Side-chain swaps in a nanobody against a Streptomyces BON domain-containing protein

Target, a BON domain-containing protein from Streptomyces: MPRFVTVGELLRPMLRRDDAIRDEIIDEVLGRTFRMTPGGVTVTVEDGVVTLDGGVDDRSTIPVIELLCLSVDGVVSVDQSLEYAVDDLASDSDPARSTGNS

Starting nanobody, numbered sequentially rather than by an antibody scheme: QVQLVESGGGLVQAGGSLRLSCAASGLDKFNSMDGWFRQAPGKEREFVAAIYLNSHPIYADSVKGRFTISRDNSKNTQYLQMNSLKPEDTAVYYCAAWKHMEYEFDNMVWYWGQGTQVTVSS

The predicted pose of the binder on its target:
Amino acid sequence: MPRFVTVGELLRPMLRRDDAIRDEIIDEVLGRTFRMTPGGVTVTVEDGVVTLDGGVDDRSTIPVIELLCLSVDGVVSVDQSLEYAVDDLASDSDPARSTGNS
Amino acid sequence: QVQLVESGGGLVQAGGSLRLSCAASGLDKFNSMDGWFRQAPGKEREFVAAIYLNSHPIYADSVKGRFTISRDNSKNTQYLQMNSLKPEDTAVYYCAAWKHMEYEFDNMVWYWGQGTQVTVSS
């Protein structure tokens, strides 16, 4: 038993390192693209599976974050549990900045 | 102030094409991600496509391969080319632009246009 290679060990050399994936998501997706405060979203990566927990301001950013994370090299899937302060996707929501008064 | 104006919507037969435009004012190109959402009657808005600085287009699965988002920075205008349209693409299409307001907190927000109707008949 200890002398046999498991199926997981045979597949592992083809995967990008999880900490490199996590750092790219934190720095590029959350930091550079969305300018999020560090620590507002927790990113964990295990065997290319990305987990996102925490909060964003607008619900509309959640599908964009998911798709950007899926585009990172080495990502297999994204599990997100993100909360939001404003539901700007609901049919009766008021996207307060849609009229452009700033 | 930010102002978004959509154009190009209309009635089209299934299998046809439309090109939507969204002209923006008050946005800095380095601080914007451009996108499109759509809303069919009685449904929530759903993501369609987005592009950051002309280099990272992303698409919802339902439109991938049929829709193409692009941006003309000289005109501060984004476009959504919609090919092979289907009746289920019928919706009000909203352009959206993301602007960094300040370096304070998570202050990135979408700005929404008024919407343009796309109707695809069978």

All structures and outcomes here are computed predictions, and none has been confirmed by experiment.

The first design swapped the binder's Met33 to Ser in CDR1 and Tyr52 to His in CDR2. These had rested against the target's Val64 and Thr33, respectively. The pair was predicted to weaken binding greatly, and no reliable pose emerged. Smaller, more polar side chains probably covered this patch poorly, though neither swap could be blamed individually.

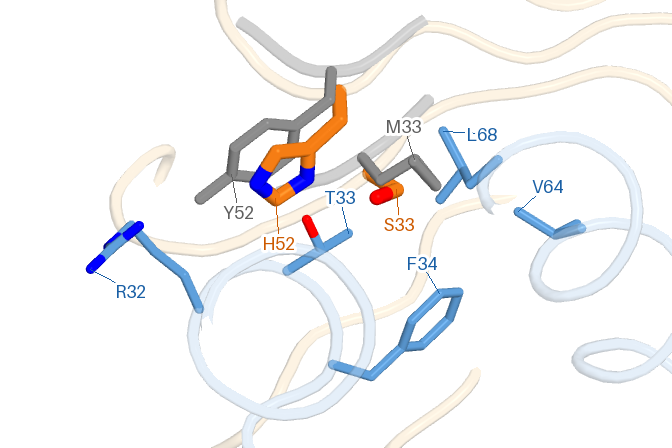
Met33 to Ser and Tyr52 to His, overlaid on the earlier pose near target Thr33, Phe34, Val64 and Leu68, with old side chains gray, new ones orange and target residues blue. Only one of the repeated predictions is pictured each time, with dashes for its possible hydrogen bonds; the description keeps to bonds found in a majority of the models.

Next came Asn31 to Leu in CDR1 and Tyr103 to Met in CDR3, where both old residues only grazed the target's Arg35. With these included, predicted binding tracked the working design, still the starting sequence. Neither replacement held a lasting contact, suggesting that both sat at the margin of the interface.

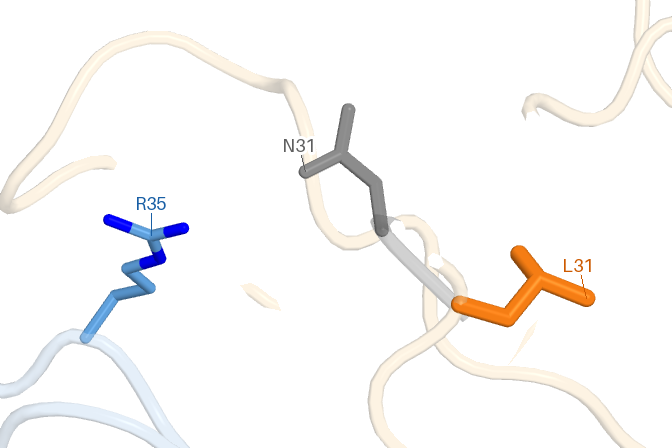
Asn31 to Leu beside target Arg35.

The third design swapped Met33 to Gln alone, again changing the side chain that met the target's Val64. The bottom line was poorer predicted binding. The pose shifted, and Gln33 merely brushed the target's Thr33, although binder Tyr52 and Trp110 found new packing. Glutamine is about as long as methionine, so its polar tip was the likelier problem beside a hydrophobic surface.

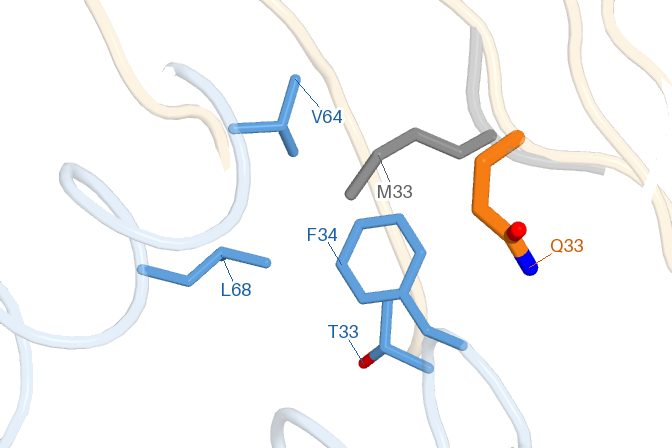
Met33 to Gln among target Thr33, Phe34, Val64 and Leu68.

In CDR3, Asp106 lay against the target's Thr37 and hydrogen-bonded to it, backbone included. With Asp106 to Asn installed, the nanobody was modelled as an equivalent binder. Asn106 kept those bonds, touched the target's Met36 and made a backbone hydrogen bond with its Arg35. The negative charge seemed dispensable, but the swap was not adopted.

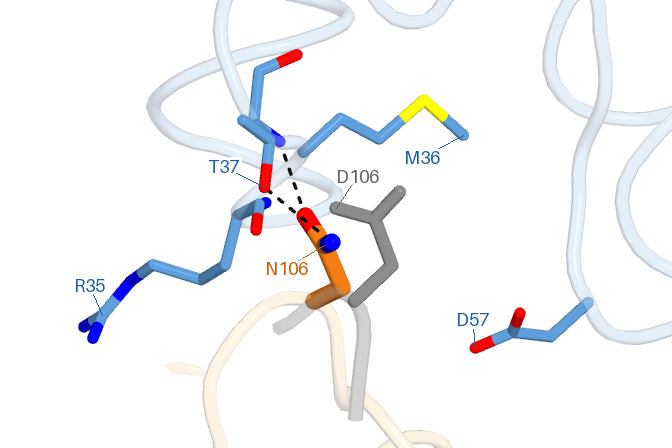
Asp106 to Asn near target Arg35, Met36, Thr37 and Asp57.

Asp106 to Tyr was then combined with Ile58 to Tyr in CDR2, where the isoleucine nestled against the target's helical Val64, Leu67 and Leu68. Together they worsened predicted binding. Tyr58 kept the leucines but lost Val64, and Tyr106 made no stable contact. A flat ring may have fitted the helix less well than a branched chain, though either swap could have been responsible.

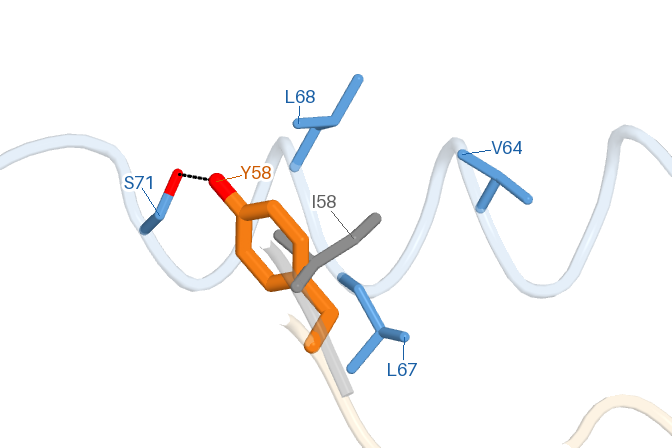
Ile58 to Tyr beside target Val64, Leu67, Leu68 and Ser71.

The sixth design swapped Tyr111 to His in CDR3, a position in glancing contact with the target's Arg97. Expected binding stayed close to that of the working design. The pose moved and His111 had no regular partner, so the tyrosine's contact probably mattered little.

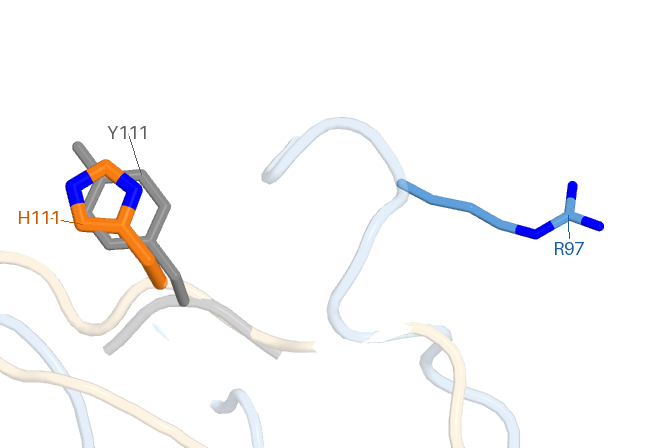
Tyr111 to His near target Arg97.

Asp106 to Gln lengthened the side chain that bonded to the target's Thr37. The predicted result was essentially unchanged binding. Gln106 lost steady contact with the target, while binder Arg45 and Tyr94 picked up the target's Pro95. Either the bonds to Thr37 were worth little or the new packing compensated.

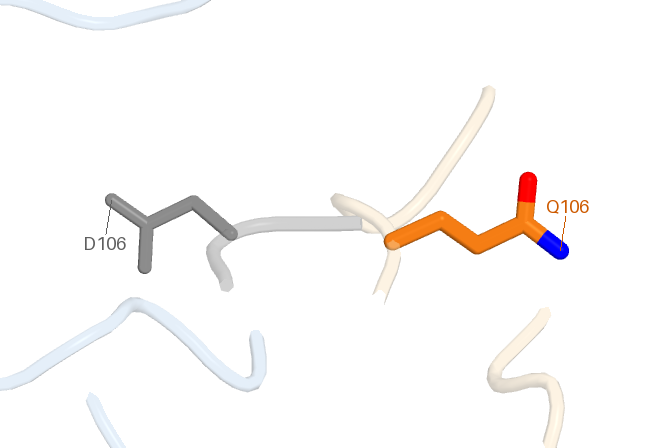
Asp106 to Gln, with the old binder overlaid on the new pose and no target residue near enough to draw.

The next design paired Asp106 to Asn with His100 to Trp, replacing a CDR3 ring that leaned on the target's Arg35. With both installed, the nanobody was predicted to be a far inferior binder and had no trustworthy pose. Since Asn106 alone had been harmless, suspicion fell on the tryptophan, perhaps too bulky for the space beside Arg35.

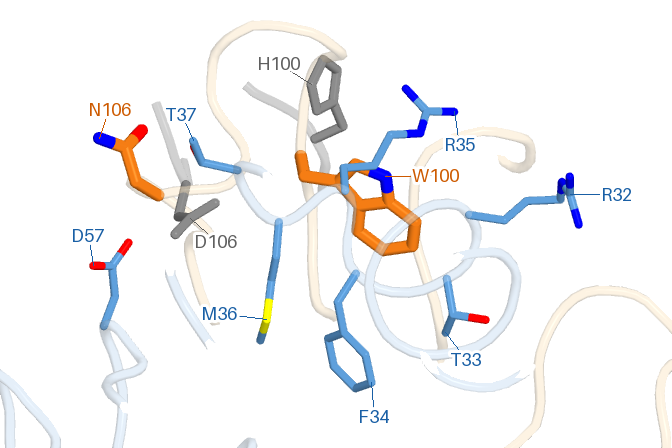
His100 to Trp and Asp106 to Asn, overlaid on the earlier pose along target Arg32 to Thr37.

Phe105 to Leu and Tyr111 to Pro changed CDR3 residues with only light contacts, the first to the target's Arg35 and Thr37, the second to its Arg97. Predicted binding fell sharply, and the complex could not be placed with confidence. Such faint contacts hardly explain that. Proline may have distorted the base of the loop, but it was not tested alone.

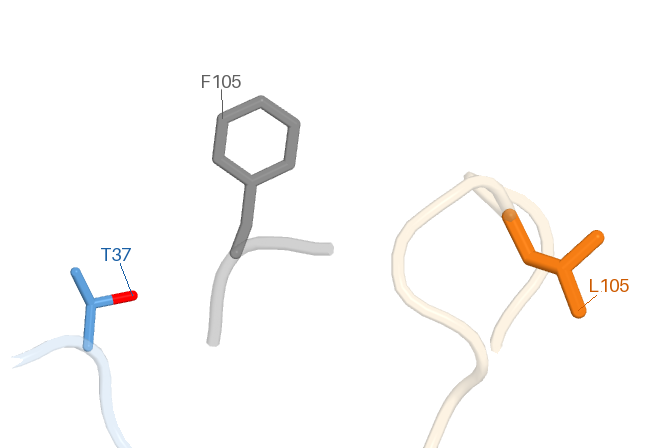
Phe105 to Leu, overlaid on the earlier pose near target Thr37.

The tenth design swapped Tyr59 to Thr in CDR2, where the tyrosine just reached the target's Leu67. With threonine there, the binder was expected to fall far behind the working design, and no dependable pose was found. The contacts did not account for this; the ring may have supported the nanobody's own structure.

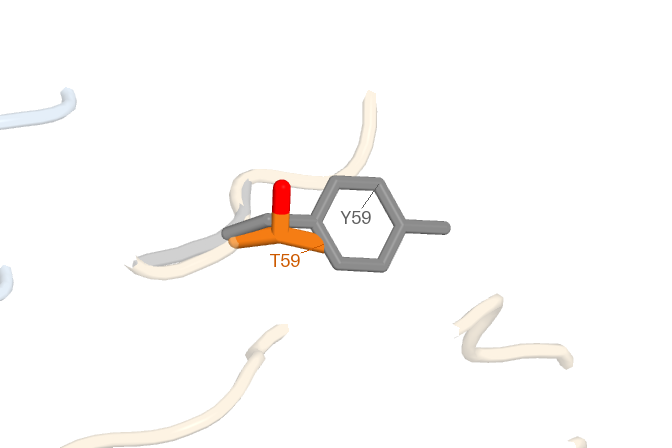
Tyr59 to Thr, overlaid on the earlier pose with no target residue near enough to draw.

Tyr103 to Ala and Met108 to Ala trimmed CDR3, where the tyrosine skimmed the target's Arg35 and the methionine lay across its Phe34 and Arg35. The upshot was improved predicted binding, and this became the working design. Ala103 made no lasting contact and Ala108 only grazed Phe34, but binder Trp98 gained a hydrogen bond to the backbone of the target's Thr33. Less bulk may have let the loop settle better, although the credit belonged to the pair.

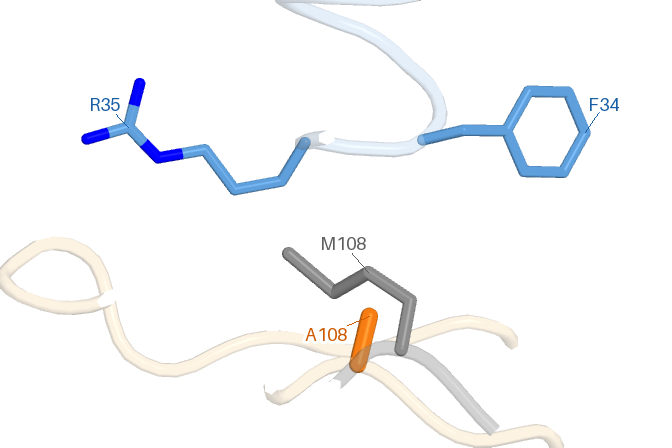
Met108 to Ala beside target Phe34 and Arg35.

On that background came Ile58 to Asn and Trp110 to Lys. The isoleucine covered the target's Val64, Leu67 and Leu68, while the CDR3 tryptophan touched its Val64 and hydrogen-bonded to its Ser60. With both installed, the nanobody was modelled as an inferior binder. Lys110 formed salt bridges with the target's Asp58 and Asp88, but Asn58 retained only Leu67. The lost hydrophobic cover plausibly outweighed the new charge pairing.

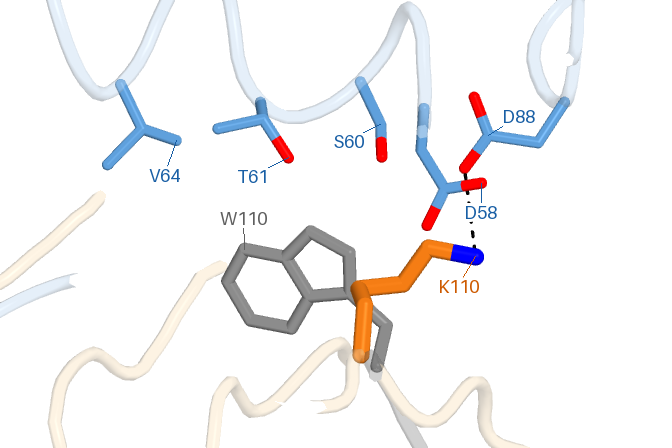
Trp110 to Lys among target Asp58, Ser60, Thr61, Val64 and Asp88.

Trp98 to Phe and Asp106 to Arg followed. Trp98 touched the target's Phe34 and bonded to its Thr33 backbone, and Asp106 bonded to its Arg35 and Thr37. The combination lowered predicted binding. Phe98 lay against Thr33 and Phe34 but lacked the indole's hydrogen-bond donor, and Arg106 only brushed Arg35, a like charge. Either could have contributed.

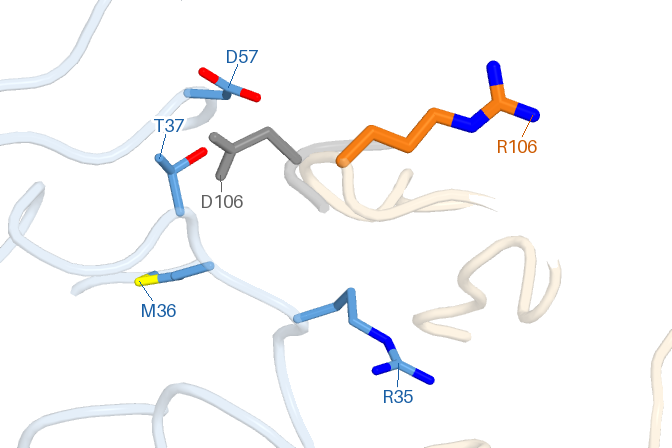
Asp106 to Arg near target Arg35, Met36, Thr37 and Asp57.

Trp110 to Lys was then made alone, again giving up the tryptophan's contacts with the target's Ser60 and Val64. With it included, the binder was predicted to outbind the working design, and the swap was carried forward. Lys110 bridged the target's Asp58 and Asp88, whose negative charges probably suited it. Binder Trp98 now covered Val64 and bonded to the target's Thr61 instead of Thr33, and Asn107 replaced Asp106 as the backbone partner of the target's Arg35. This also identified Asn58 as the liability in the earlier pairing.

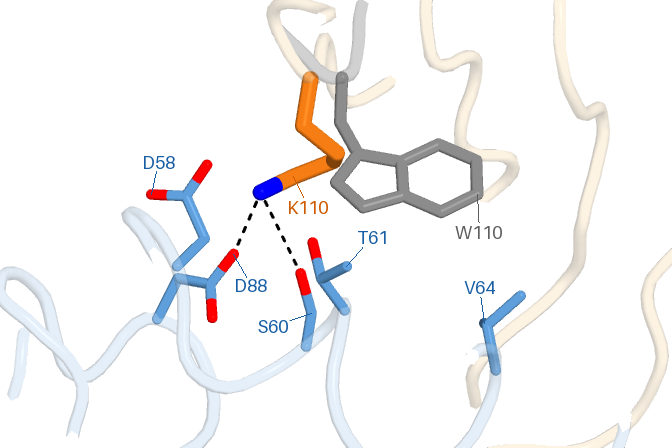
Trp110 to Lys with target Asp58, Ser60, Thr61, Val64 and Asp88.

The next design joined Ile58 to Asn, on the target's hydrophobic helix, with Phe105 to Gly, removing a ring that now rested on the target's Thr37 and Pro38. The result was much poorer predicted binding. Asn58 bonded to the target's Ser71 but lost Val64 and Leu68, and Gly105 merely skimmed its Arg35. Losing nonpolar packing at both sites probably cost more than the hydrogen bond returned.

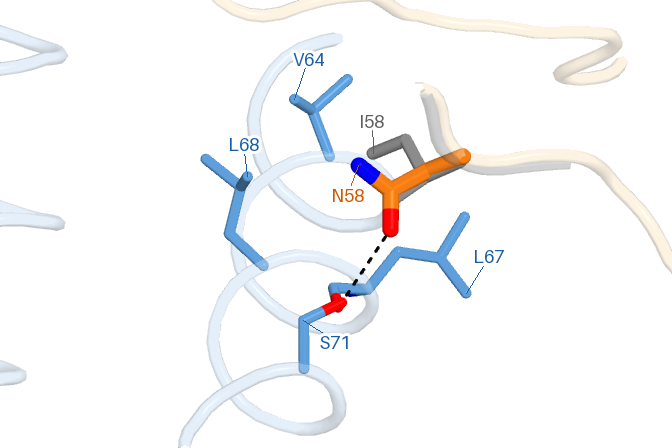
Ile58 to Asn beside target Val64, Leu67, Leu68 and Ser71.

Ile58 to Asn was also paired with Trp98 to Phe. Both old residues touched the target's Val64, and the tryptophan also met its Phe34 and bonded to its Thr61. With these installed, the nanobody was predicted to be a much weaker binder, with no credible pose. Asn58 was already unfavorable, and removing the indole may have compounded the loss.

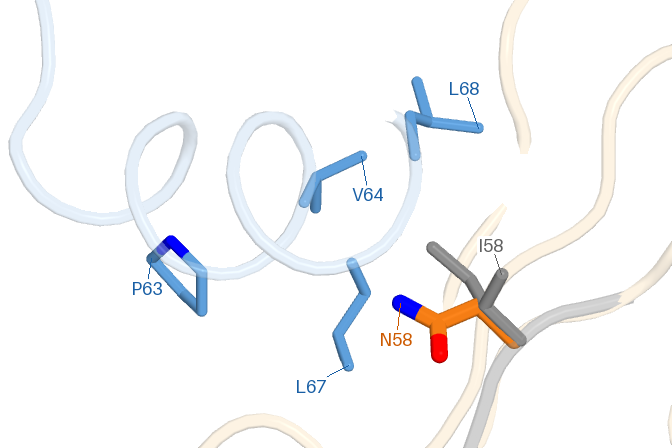
Ile58 to Asn, overlaid on the earlier pose near target Pro63, Val64, Leu67 and Leu68.

Ile58 to Met kept a hydrophobic residue on the target's helix, and came with Asn107 to Ile in CDR3, where the backbone bonded to the target's Arg35. The pair greatly worsened predicted binding. Met58 reached both leucines but not Val64. Ile107 touched the target's Phe34 but lost the backbone bond, and binder Ser32 and Met33 lost contacts with the target's Thr33. Shape may have mattered as much as hydrophobicity, though the swaps were not separated.

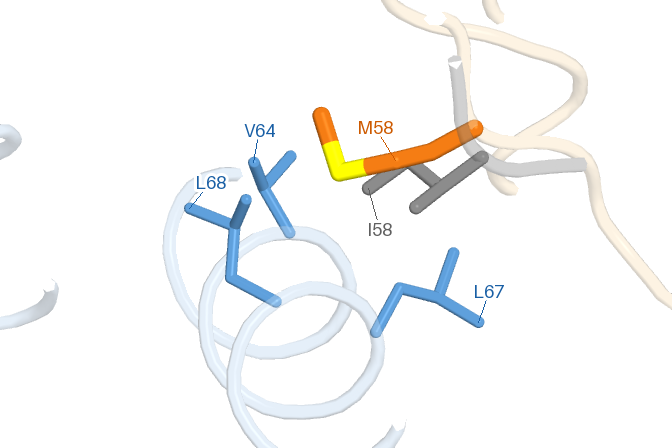
Ile58 to Met beside target Val64, Leu67 and Leu68.

Ile58 to Ala shortened the same helix-facing side chain, alongside Glu104 to Leu in CDR3, which lightly touched the target's Arg35. With both included, expected binding trailed the working design badly. Ala58 reached only Leu67, Leu104 still grazed Arg35, and binder Phe105 came away from the target's Thr37 and Pro38. Alanine was probably too small, and losing the acid near Arg35 may also have hurt.

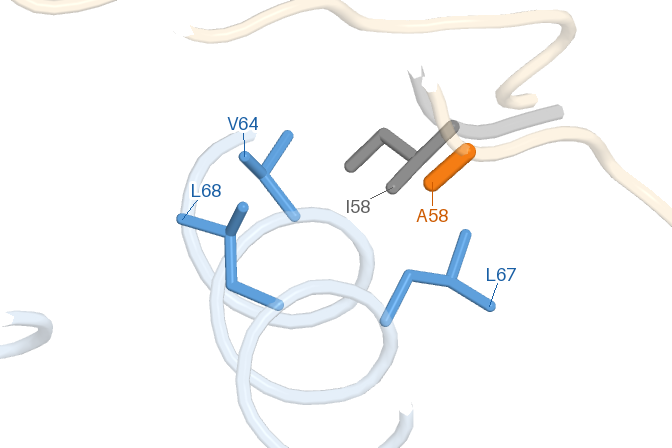
Ile58 to Ala beside target Val64, Leu67 and Leu68.

In CDR1, Ser32 to Phe replaced a small residue that touched the target's Thr33 and hydrogen-bonded to its backbone. The bottom line was far poorer predicted binding. Phe32 kept the contact but not the bond, which binder His100 took up, while binder Trp98 lost the target's Phe34 and Thr61. The large ring likely disturbed its neighbors.

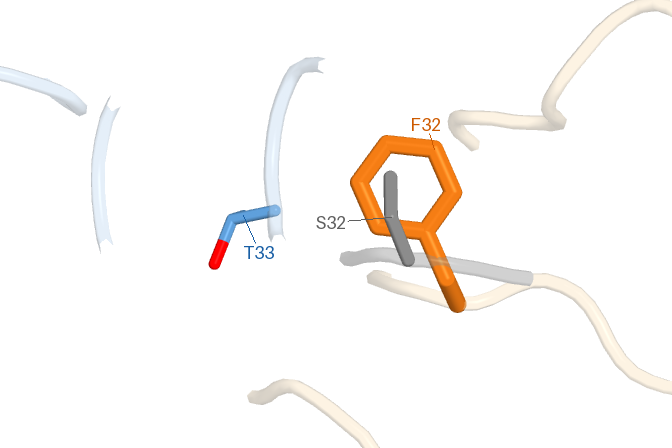
Ser32 to Phe beside target Thr33.

The best design overall carried Tyr103 to Ala, Met108 to Ala and Trp110 to Lys. It had a confidently modelled interface and was predicted to bind far better than the start.

Its sequence: QVQLVESGGGLVQAGGSLRLSCAASGLDKFNSMDGWFRQAPGKEREFVAAIYLNSHPIYADSVKGRFTISRDNSKNTQYLQMNSLKPEDTAVYYCAAWKHMEAEFDNAVKYWGQGTQVTVSS

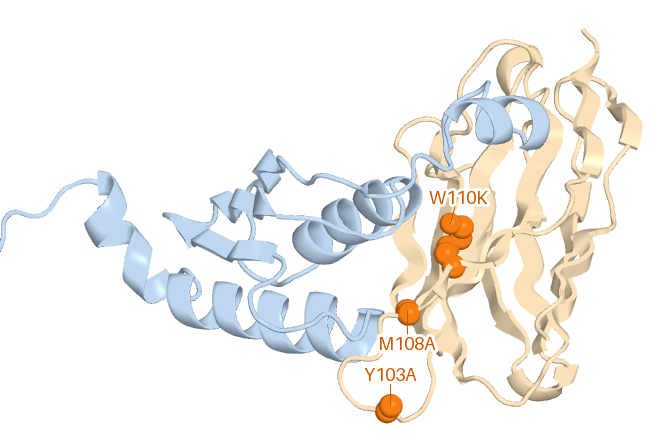
The final complex, with the target pale blue, the binder pale orange and the side chains changed from the start as orange spheres.

Against this target, the predictions favor hydrophobic cover for the helix bearing Val64, Leu67 and Leu68, supplied by binder Ile58, Met33, Phe47 and Trp98. Every design that replaced Ile58 or Trp98 fared worse, though always with a second swap present. They favor lysine at binder position 110, facing the target's Asp58 and Asp88. Along the target's Thr33 to Pro38, they favor a small hydrogen-bonding Ser32, His100 against Arg35, an aromatic Phe105, and alanines at 103 and 108 together, with the backbones of binder residues 107 and 108 bonding to the target's. Framework Phe37, Glu44, Arg45 and Trp112 held the region around the target's Arg59, Ser60 and Leu89, but were never varied. The predictions argue against polar residues at binder positions 33 and 58, added bulk at 32 or 100, and loss of Tyr59, whose contacts understated its apparent importance.